# Side-chain substitutions in a minibinder against an archaeal IrrE-like protein

Our target is an archaeal IrrE N-terminal-like domain-containing protein: MNGVRINRRLGSGLKAITQVFPGLDSDPGFRAIFNDGLRPKVLAETRVHLVPEDTYAYIDDERGNVVLGLEYLRTGDERTLYLDILHELVHIRQWHEGKELWDRRFAYVDRPTEIEAYRVAVASARELGMSDREISDYLRVEWTSRTEHERLCRHLGVKSPESRAH

We start from this 70-residue minibinder: MTKLSKLLAAMLFEFIDGEGLTIDEAVDAVEKRHGQVFDMVAYAVLGKSPTEEDVPEVKEYMKKFAESLQ

Predicted structure:
Amino acid sequence: MNGVRINRRLGSGLKAITQVFPGLDSDPGFRAIFNDGLRPKVLAETRVHLVPEDTYAYIDDERGNVVLGLEYLRTGDERTLYLDILHELVHIRQWHEGKELWDRRFAYVDRPTEIEAYRVAVASARELGMSDREISDYLRVEWTSRTEHERLCRHLGVKSPESRAH
Amino acid sequence: MTKLSKLLAAMLFEFIDGEGLTIDEAVDAVEKRHGQVFDMVAYAVLGKSPTEEDVPEVKEYMKKFAESLQ
Repeated sequence: MNGVRINRRLGSGLKAITQVFPGLDSDPGFRAIFNDGLRPKVLAETRVHLVPEDTYAYIDDERGNVVLGLEYLRTGDERTLYLDILHELVHIRQWHEGKELWDRRFAYVDRPTEIEAYRVAVASARELGMSDREISDYLRVEWTSRTEHERLCRHLGVKSPESRAH
Repeated sequence: MTKLSKLLAAMLFEFIDGEGLTIDEAVDAVEKRHGQVFDMVAYAVLGKSPTEEDVPEVKEYMKKFAESLQ
């Protein structure tokens, strides 16, 4: 968790993971996502596509790359960026495993591929010493409702403000 | 325009101009290849995450959006 840096001065284009996040290759959170066979391949081949559009992080399913907004990289919260890159790299593993990333039989927060990725991010957030309130705030995804946020927290064993009222 | 509208427009434009797709094909490509962007658009349209039954309504919105850019 220490030793991962964020290179906030890059321009748009395809970058290596460690070019965007120096030290991530040695990070225990990163190393736990990929087995020894896949990890070198991902480090060598997977790109972070830095785009000028104002967005967060997501997967290019066609190419198996992470997409990341330049403004988000330049000004985003360090912990949030770290948790987001771990989340997206779980999707890169799932992509290599041939999983369906956007299974619309499930709402976003119920989707097994999203729950798995958030579970990894939450575990890392706890290693950083984040409280349940801080983790619940991280889990407040802009494209989900308040009810969906509550359900995501429940899936991940994270206490939200609403659950404390009972 | 909103942040999401700019992202959607850029993506559709790359499919139409860059890959030579029709509007219908470009909308399908967003849904099939860039599912998180599709989910973000769906939330803006529906106020919730999309399931299979919602897909046609969201695609119709995206089709009209793409037509408005022409």

Let's look at the site. On one side, the target offers an acidic stretch from Glu53 to Glu62, with Tyr58 on a strand in its middle. Elsewhere, its loops present Arg104, Arg111 and Trp143. All structures and binding effects here are computed predictions, with nothing measured in a laboratory.

We compare each mutant with the reference, the best design so far. Substitutions are always in the binder.

## Tyr43→Phe and Thr51→Val

Tyr43, in helix 3, rests against target Trp143 and Thr144. Loop residue Thr51 grazes target Arg104, Phe106 and Ala107.

Predicted affinity rises, and this mutant becomes the reference. Phe43 keeps both contacts and adds target Ser145, while Val51 meets Ala107. Shedding hydroxyl groups may suit these surfaces, though we cannot divide the credit.

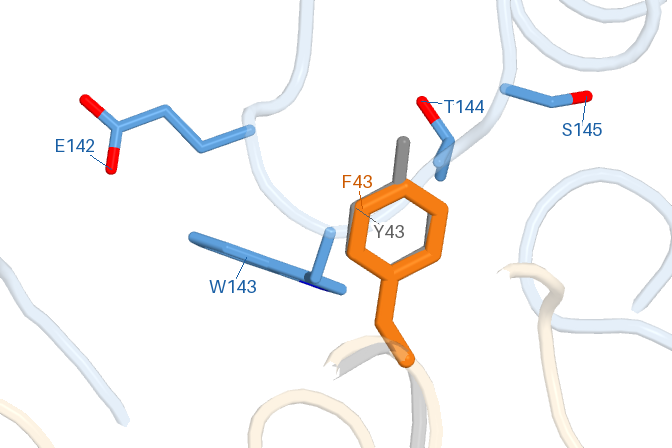
Tyr43→Phe beside target Trp143, Thr144 and Ser145, with the old side chain gray, the new one orange and target residues blue. Here and below, any dashes link polar atoms that lie close in one sampled model; only those that persist from model to model count as bonds in the text.

## Leu7→Lys and Glu31→Ala

Leu7, in helix 1, lies against target Glu53. Glu31, in helix 2, only brushes target Arg104.

Computed binding goes down sharply. Lys7 hydrogen-bonds to target Tyr58 and the Ala31 backbone to Arg104, but binder Ala10 and His34 lose their contacts. The new bonds may come at the expense of packing.

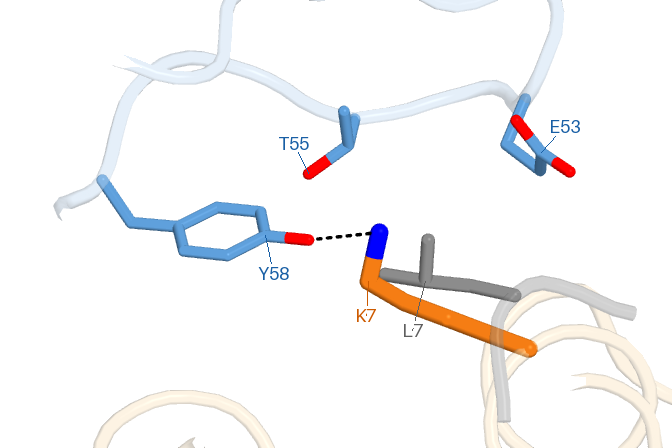
Leu7→Lys near target Glu53, Thr55 and Tyr58.

## Arg33→Lys and His34→Tyr

Arg33, ending helix 2, has a backbone hydrogen bond with target Asp61 and a salt bridge with Glu62. Next door, His34 touches target Asp60.

This mutant is superior by the score, so we carry both substitutions forward. Lys33 preserves arginine's interactions, while Tyr34 adds packing against target Tyr58 and a hydrogen bond to Asp60. Binder Glu19 also no longer sits near the like-charged Glu62. Tyrosine's ring and hydroxyl plausibly help, but lysine may contribute too.

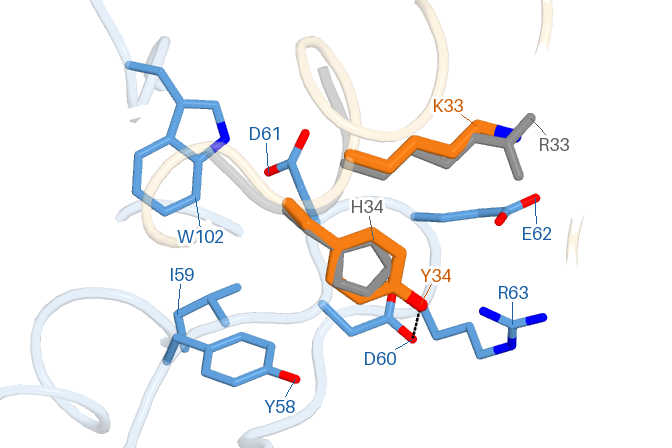
Arg33→Lys and His34→Tyr along target Tyr58 to Arg63.

## Gly35→Phe and Phe43→His

Gly35 opens helix 3, its backbone hydrogen-bonded to target Arg104. Phe43 covers target Trp143 to Ser145.

We get a far poorer predicted binder. Phe35 reaches target Asp61, Leu101 and Trp102 but loses the Arg104 bond, and binder Tyr34 and Gln36 lose hydrogen bonds too. His43 keeps Trp143 and bonds to target Glu148, leaving Thr144 and Ser145. Bulk at 35 may displace its neighbours.

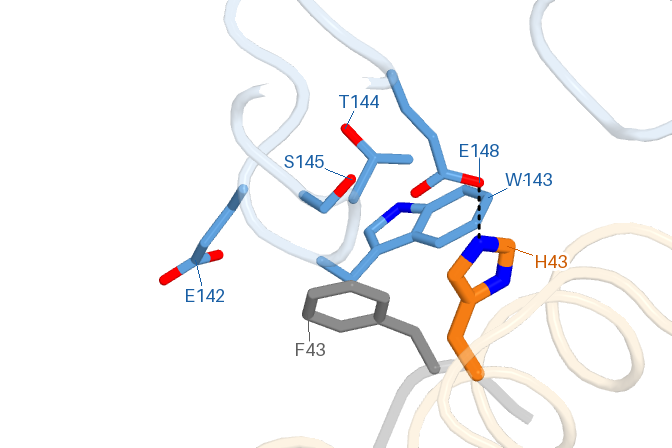
Phe43→His with target Trp143, Thr144 and Glu148.

## Ala10→Gly and Asp39→Ala

Ala10, in helix 1, touches target Glu53. Asp39, in helix 3, forms salt bridges with target Arg104 and Arg111.

Predicted affinity falls steeply. The mutant cannot be placed reliably, so we have no new contacts to read. Alanine cannot pair with arginines, and glycine tends to loosen helices; either could matter.

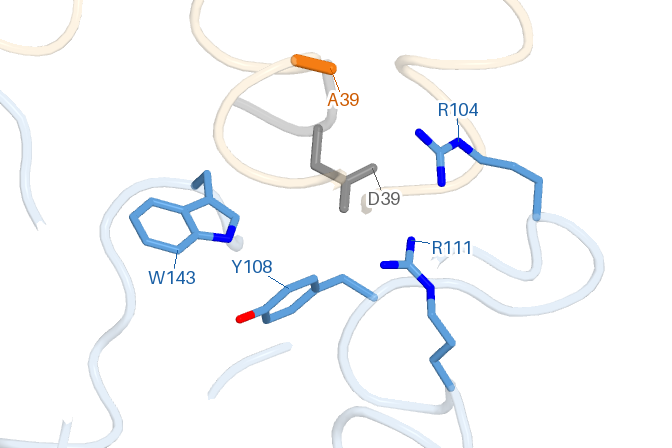
Asp39→Ala, laid onto the reference's pose, near target Arg104 and Arg111.

## Phe38→Tyr and Phe43→Val

Both rings belong to helix 3, with Phe38 against target Arg104 and Phe43 on the target's Trp143 loop.

By the score, the result is far inferior. Tyr38 still meets Arg104, but Val43 misses target Ser145. Binder Tyr34 also loses target Asp60, and binder Val37 loses Tyr58. Perhaps the short, branched valine changes how the helix sits.

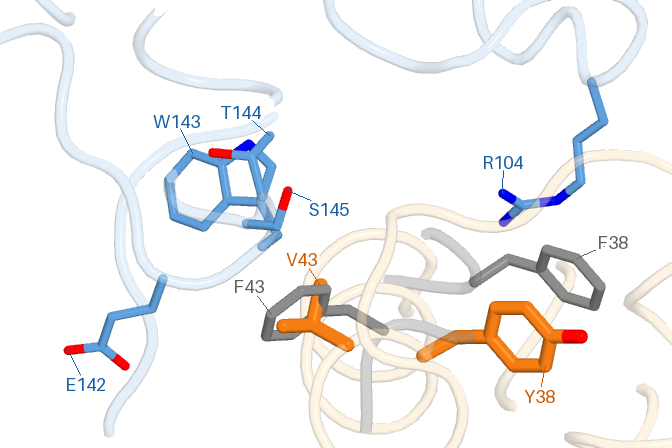
Phe38→Tyr and Phe43→Val with target Arg104 and Trp143.

## Lys3→Leu and Ala10→Leu

In helix 1, Lys3 makes a salt bridge with target Asp54, and Ala10 contacts target Glu53.

Computed binding goes down a long way. Both leucines touch the same partners, but the salt bridge is gone and binder Phe43 slips off target Ser145. Greasy side chains probably suit this acidic edge poorly.

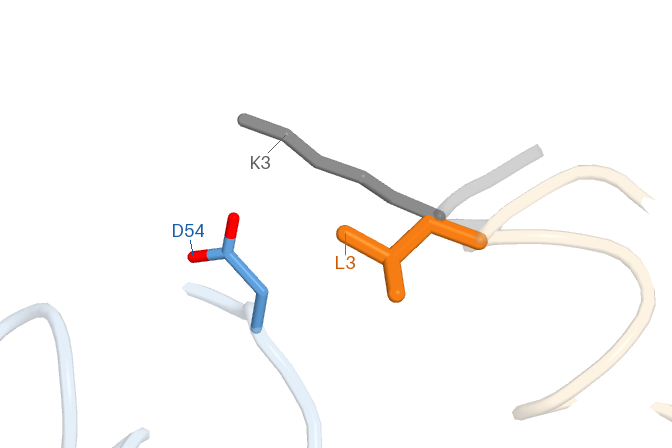
Lys3→Leu beside target Asp54.

## Phe43→Trp and Lys48→Asn

Phe43 spans target Trp143 to Ser145, while loop residue Lys48 hardly reaches target Glu148.

Here predicted affinity falls. Asn48 remains marginal, Trp43 loses Ser145, and binder Ser49 loses target Ala107. The larger ring may fit less neatly, although removing a positive charge near Glu148 could also cost something.

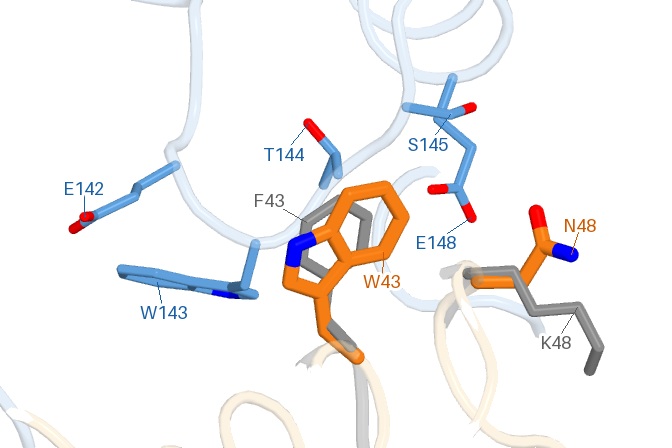
Phe43→Trp and Lys48→Asn near target Trp143 and Glu148.

## Lys33→Ile and Gly35→Met

Recall that Lys33 holds target Asp61 by the backbone and Glu62 by charge, while Gly35 bonds to target Arg104.

This is a much poorer predicted binder. All of those bonds disappear, along with the one from binder Tyr34 to target Asp60. Met35 settles against target Trp102, which apparently cannot replace the polar network.

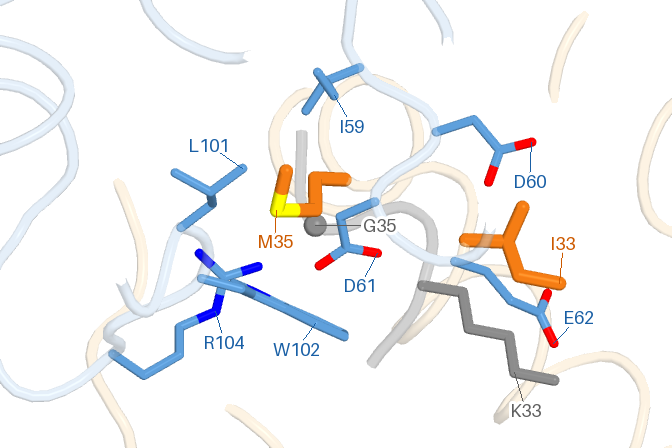
Lys33→Ile and Gly35→Met among target Asp61, Glu62, Trp102 and Arg104.

## Phe43→Leu and Val51→Glu

Phe43 lies along the target's Trp143 loop. In this reference, Val51 only skims target Arg104, Phe106 and Ala107.

The pair sends computed binding down markedly. Leu43 loses target Ser145, Glu51 finds no salt bridge, and binder Tyr34 and Gln36 lose hydrogen bonds. Hydrophobicity alone may not replace a flat ring, but the added charge clouds that reading.

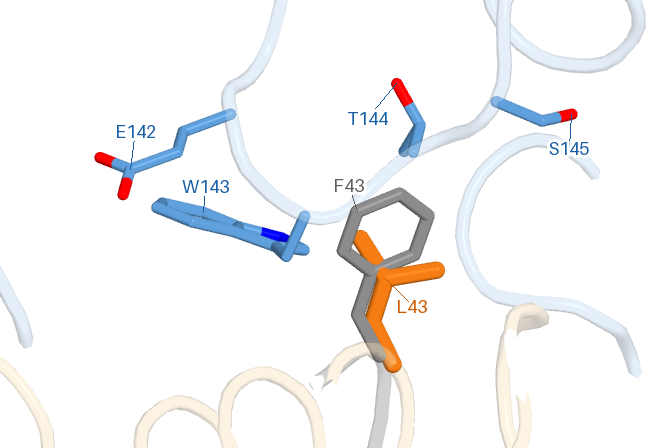
Phe43→Leu against target Glu142 to Ser145.

## Gly35→Met and Glu52→Trp

Gly35 and Glu52, the latter in helix 4, both use their backbones to hydrogen-bond with target Arg104.

The mutant is greatly inferior by the score. Trp52 keeps its bond and adds contact with target Arg105. Met35 again trades Arg104 for Trp102, and binder Lys33 loses its backbone bond to target Asp61. Suspicion falls on position 35, though it never changes alone.

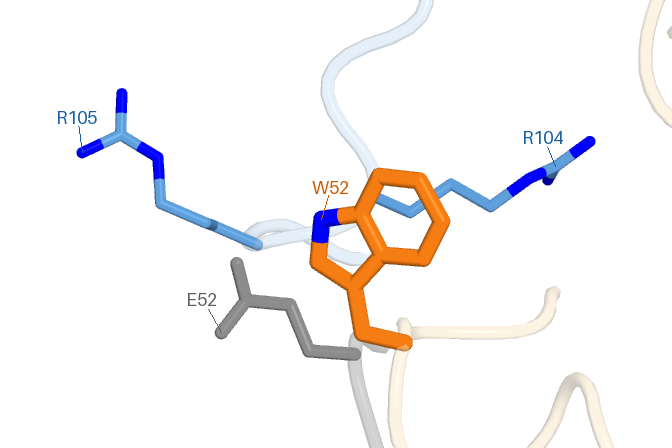
Glu52→Trp beside target Arg104 and Arg105.

## Ser5→Glu and Glu67→Lys

Neither Ser5, in helix 1, nor Glu67, in helix 4, has a lasting contact with the target.

Predicted affinity is essentially unchanged, and we keep the reference. The replacements do not engage the target either, which probably explains why.

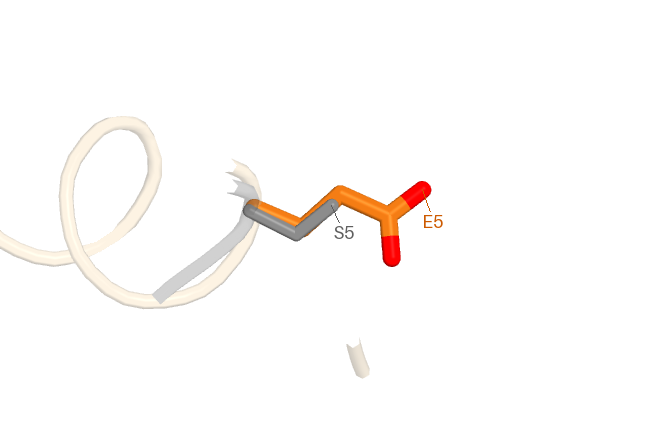
Ser5→Glu, with no target residue close enough to draw.

## Lys3→Leu and Lys33→Glu

Each lysine pairs with a target acid, Lys3 with Asp54 and Lys33 with Glu62.

We see a large fall in predicted affinity. Packing at both positions and the backbone bond at 33 survive, but both salt bridges vanish, and Glu33 puts negative charge beside Glu62. Electrostatics is the likely cause.

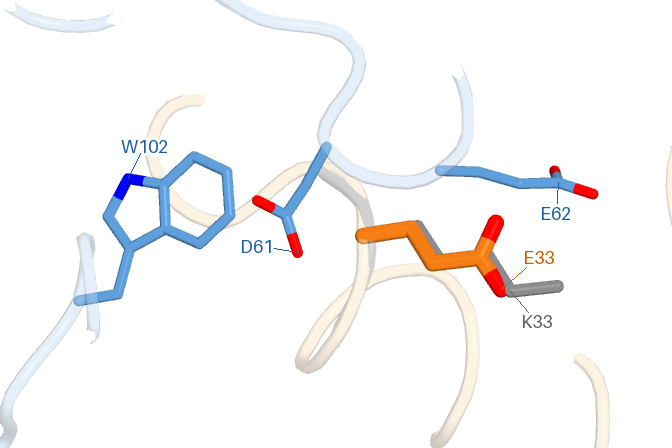
Lys33→Glu near target Asp61 and Glu62.

## Lys3→Tyr and Ala10→Val

Back in helix 1, Lys3 pairs with target Asp54, and Ala10 leans on target Glu53.

Computed binding goes down. Both contacts persist, and Tyr3 hydrogen-bonds to target Glu142, but the salt bridge is lost, as is binder Ser49's bond to the target Tyr108 backbone. A neutral hydrogen bond may be a poor exchange for a charge pair.

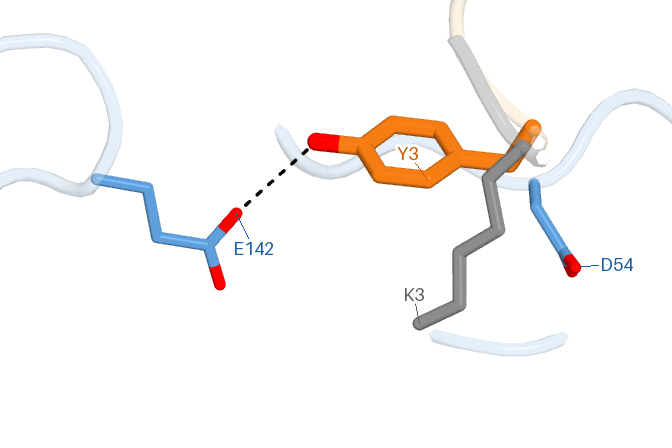
Lys3→Tyr with target Asp54 and Glu142.

## Ala29→Lys and Glu67→Lys

Ala29 sits in helix 2 and, like binder Glu67, makes no consistent target contact.

This mutant is a better predicted binder and becomes the reference. Lys29 forms a salt bridge with target Glu62, while binder Lys33 switches its bridge to Asp61, although binder Met11 loses target Tyr58. Lys67 still has no steady partner and appeared in a neutral pair earlier, so Lys29 is the likelier contributor, without being tested alone.

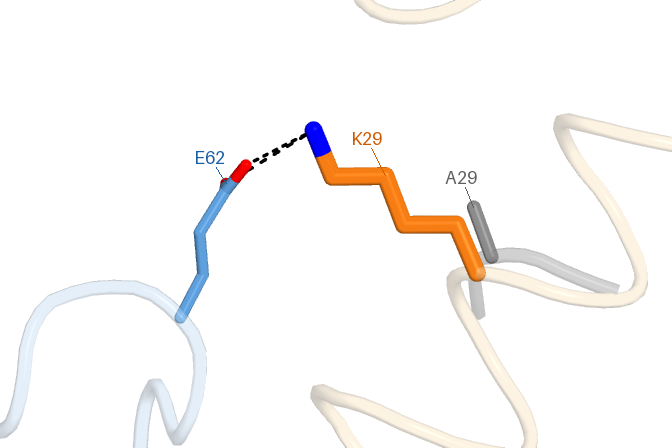
Ala29→Lys beside target Glu62.

## Lys33→Met and Phe43→Asp

Lys33 now pairs with target Asp61, and Phe43 still covers target Trp143 to Ser145.

Against the new reference, this mutant is inferior by the score. Met33 retains the backbone bond and packing without the salt bridge, and Asp43 touches only Trp143. Both losses plausibly count.

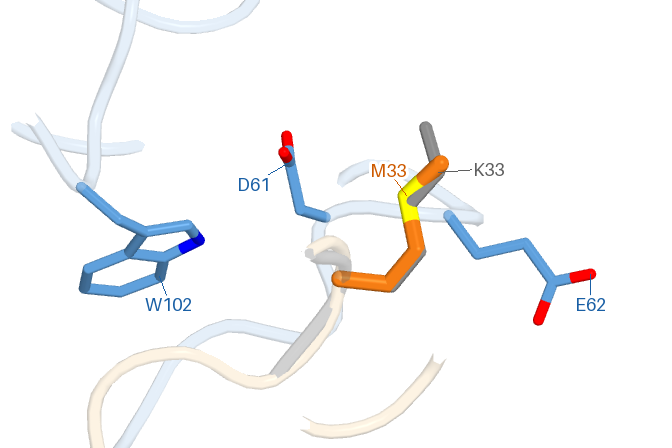
Lys33→Met near target Asp61, Glu62 and Trp102.

## What this target wants from a binder

The best design carries Ala29→Lys, Arg33→Lys, His34→Tyr, Tyr43→Phe, Thr51→Val and Glu67→Lys. Its interface is confidently modelled, and its predicted affinity is far above that of the start.

Here is its sequence: MTKLSKLLAAMLFEFIDGEGLTIDEAVDKVEKKYGQVFDMVAFAVLGKSPVEEDVPEVKEYMKKFAKSLQ

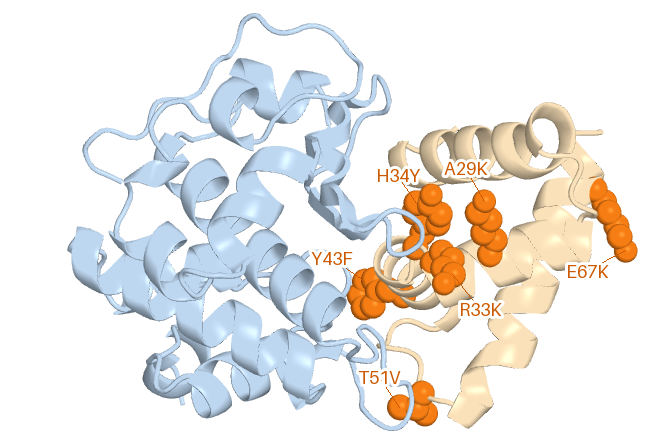
The final complex, with the target pale blue, the binder pale orange and side chains that differ from the start as orange spheres.

So what do the predictions favor, bearing in mind that substitutions come in pairs? Along the target's acidic stretch, they favor lysines at binder positions 3, 29 and 33, facing Asp54, Glu62 and Asp61 respectively. They also favor tyrosine at 34, against target Tyr58 and Asp60, and keeping binder Leu7 and Ala10 beside target Glu53.

Helix 3 carries the centre of the interface. There the predictions favor glycine at 35, aspartate at 39 for target Arg104 and Arg111, and phenylalanine at 43 for the target's Trp143 loop. Binder Gln36, Ser49 and Glu52 supply further hydrogen bonds.

They argue against bulk at 35, neutral residues at 3, neutral or acidic ones at 33, and smaller, larger or more polar replacements for Phe43. Above all, they favor adding contacts in ways that preserve the binder's salt bridges and backbone hydrogen bonds.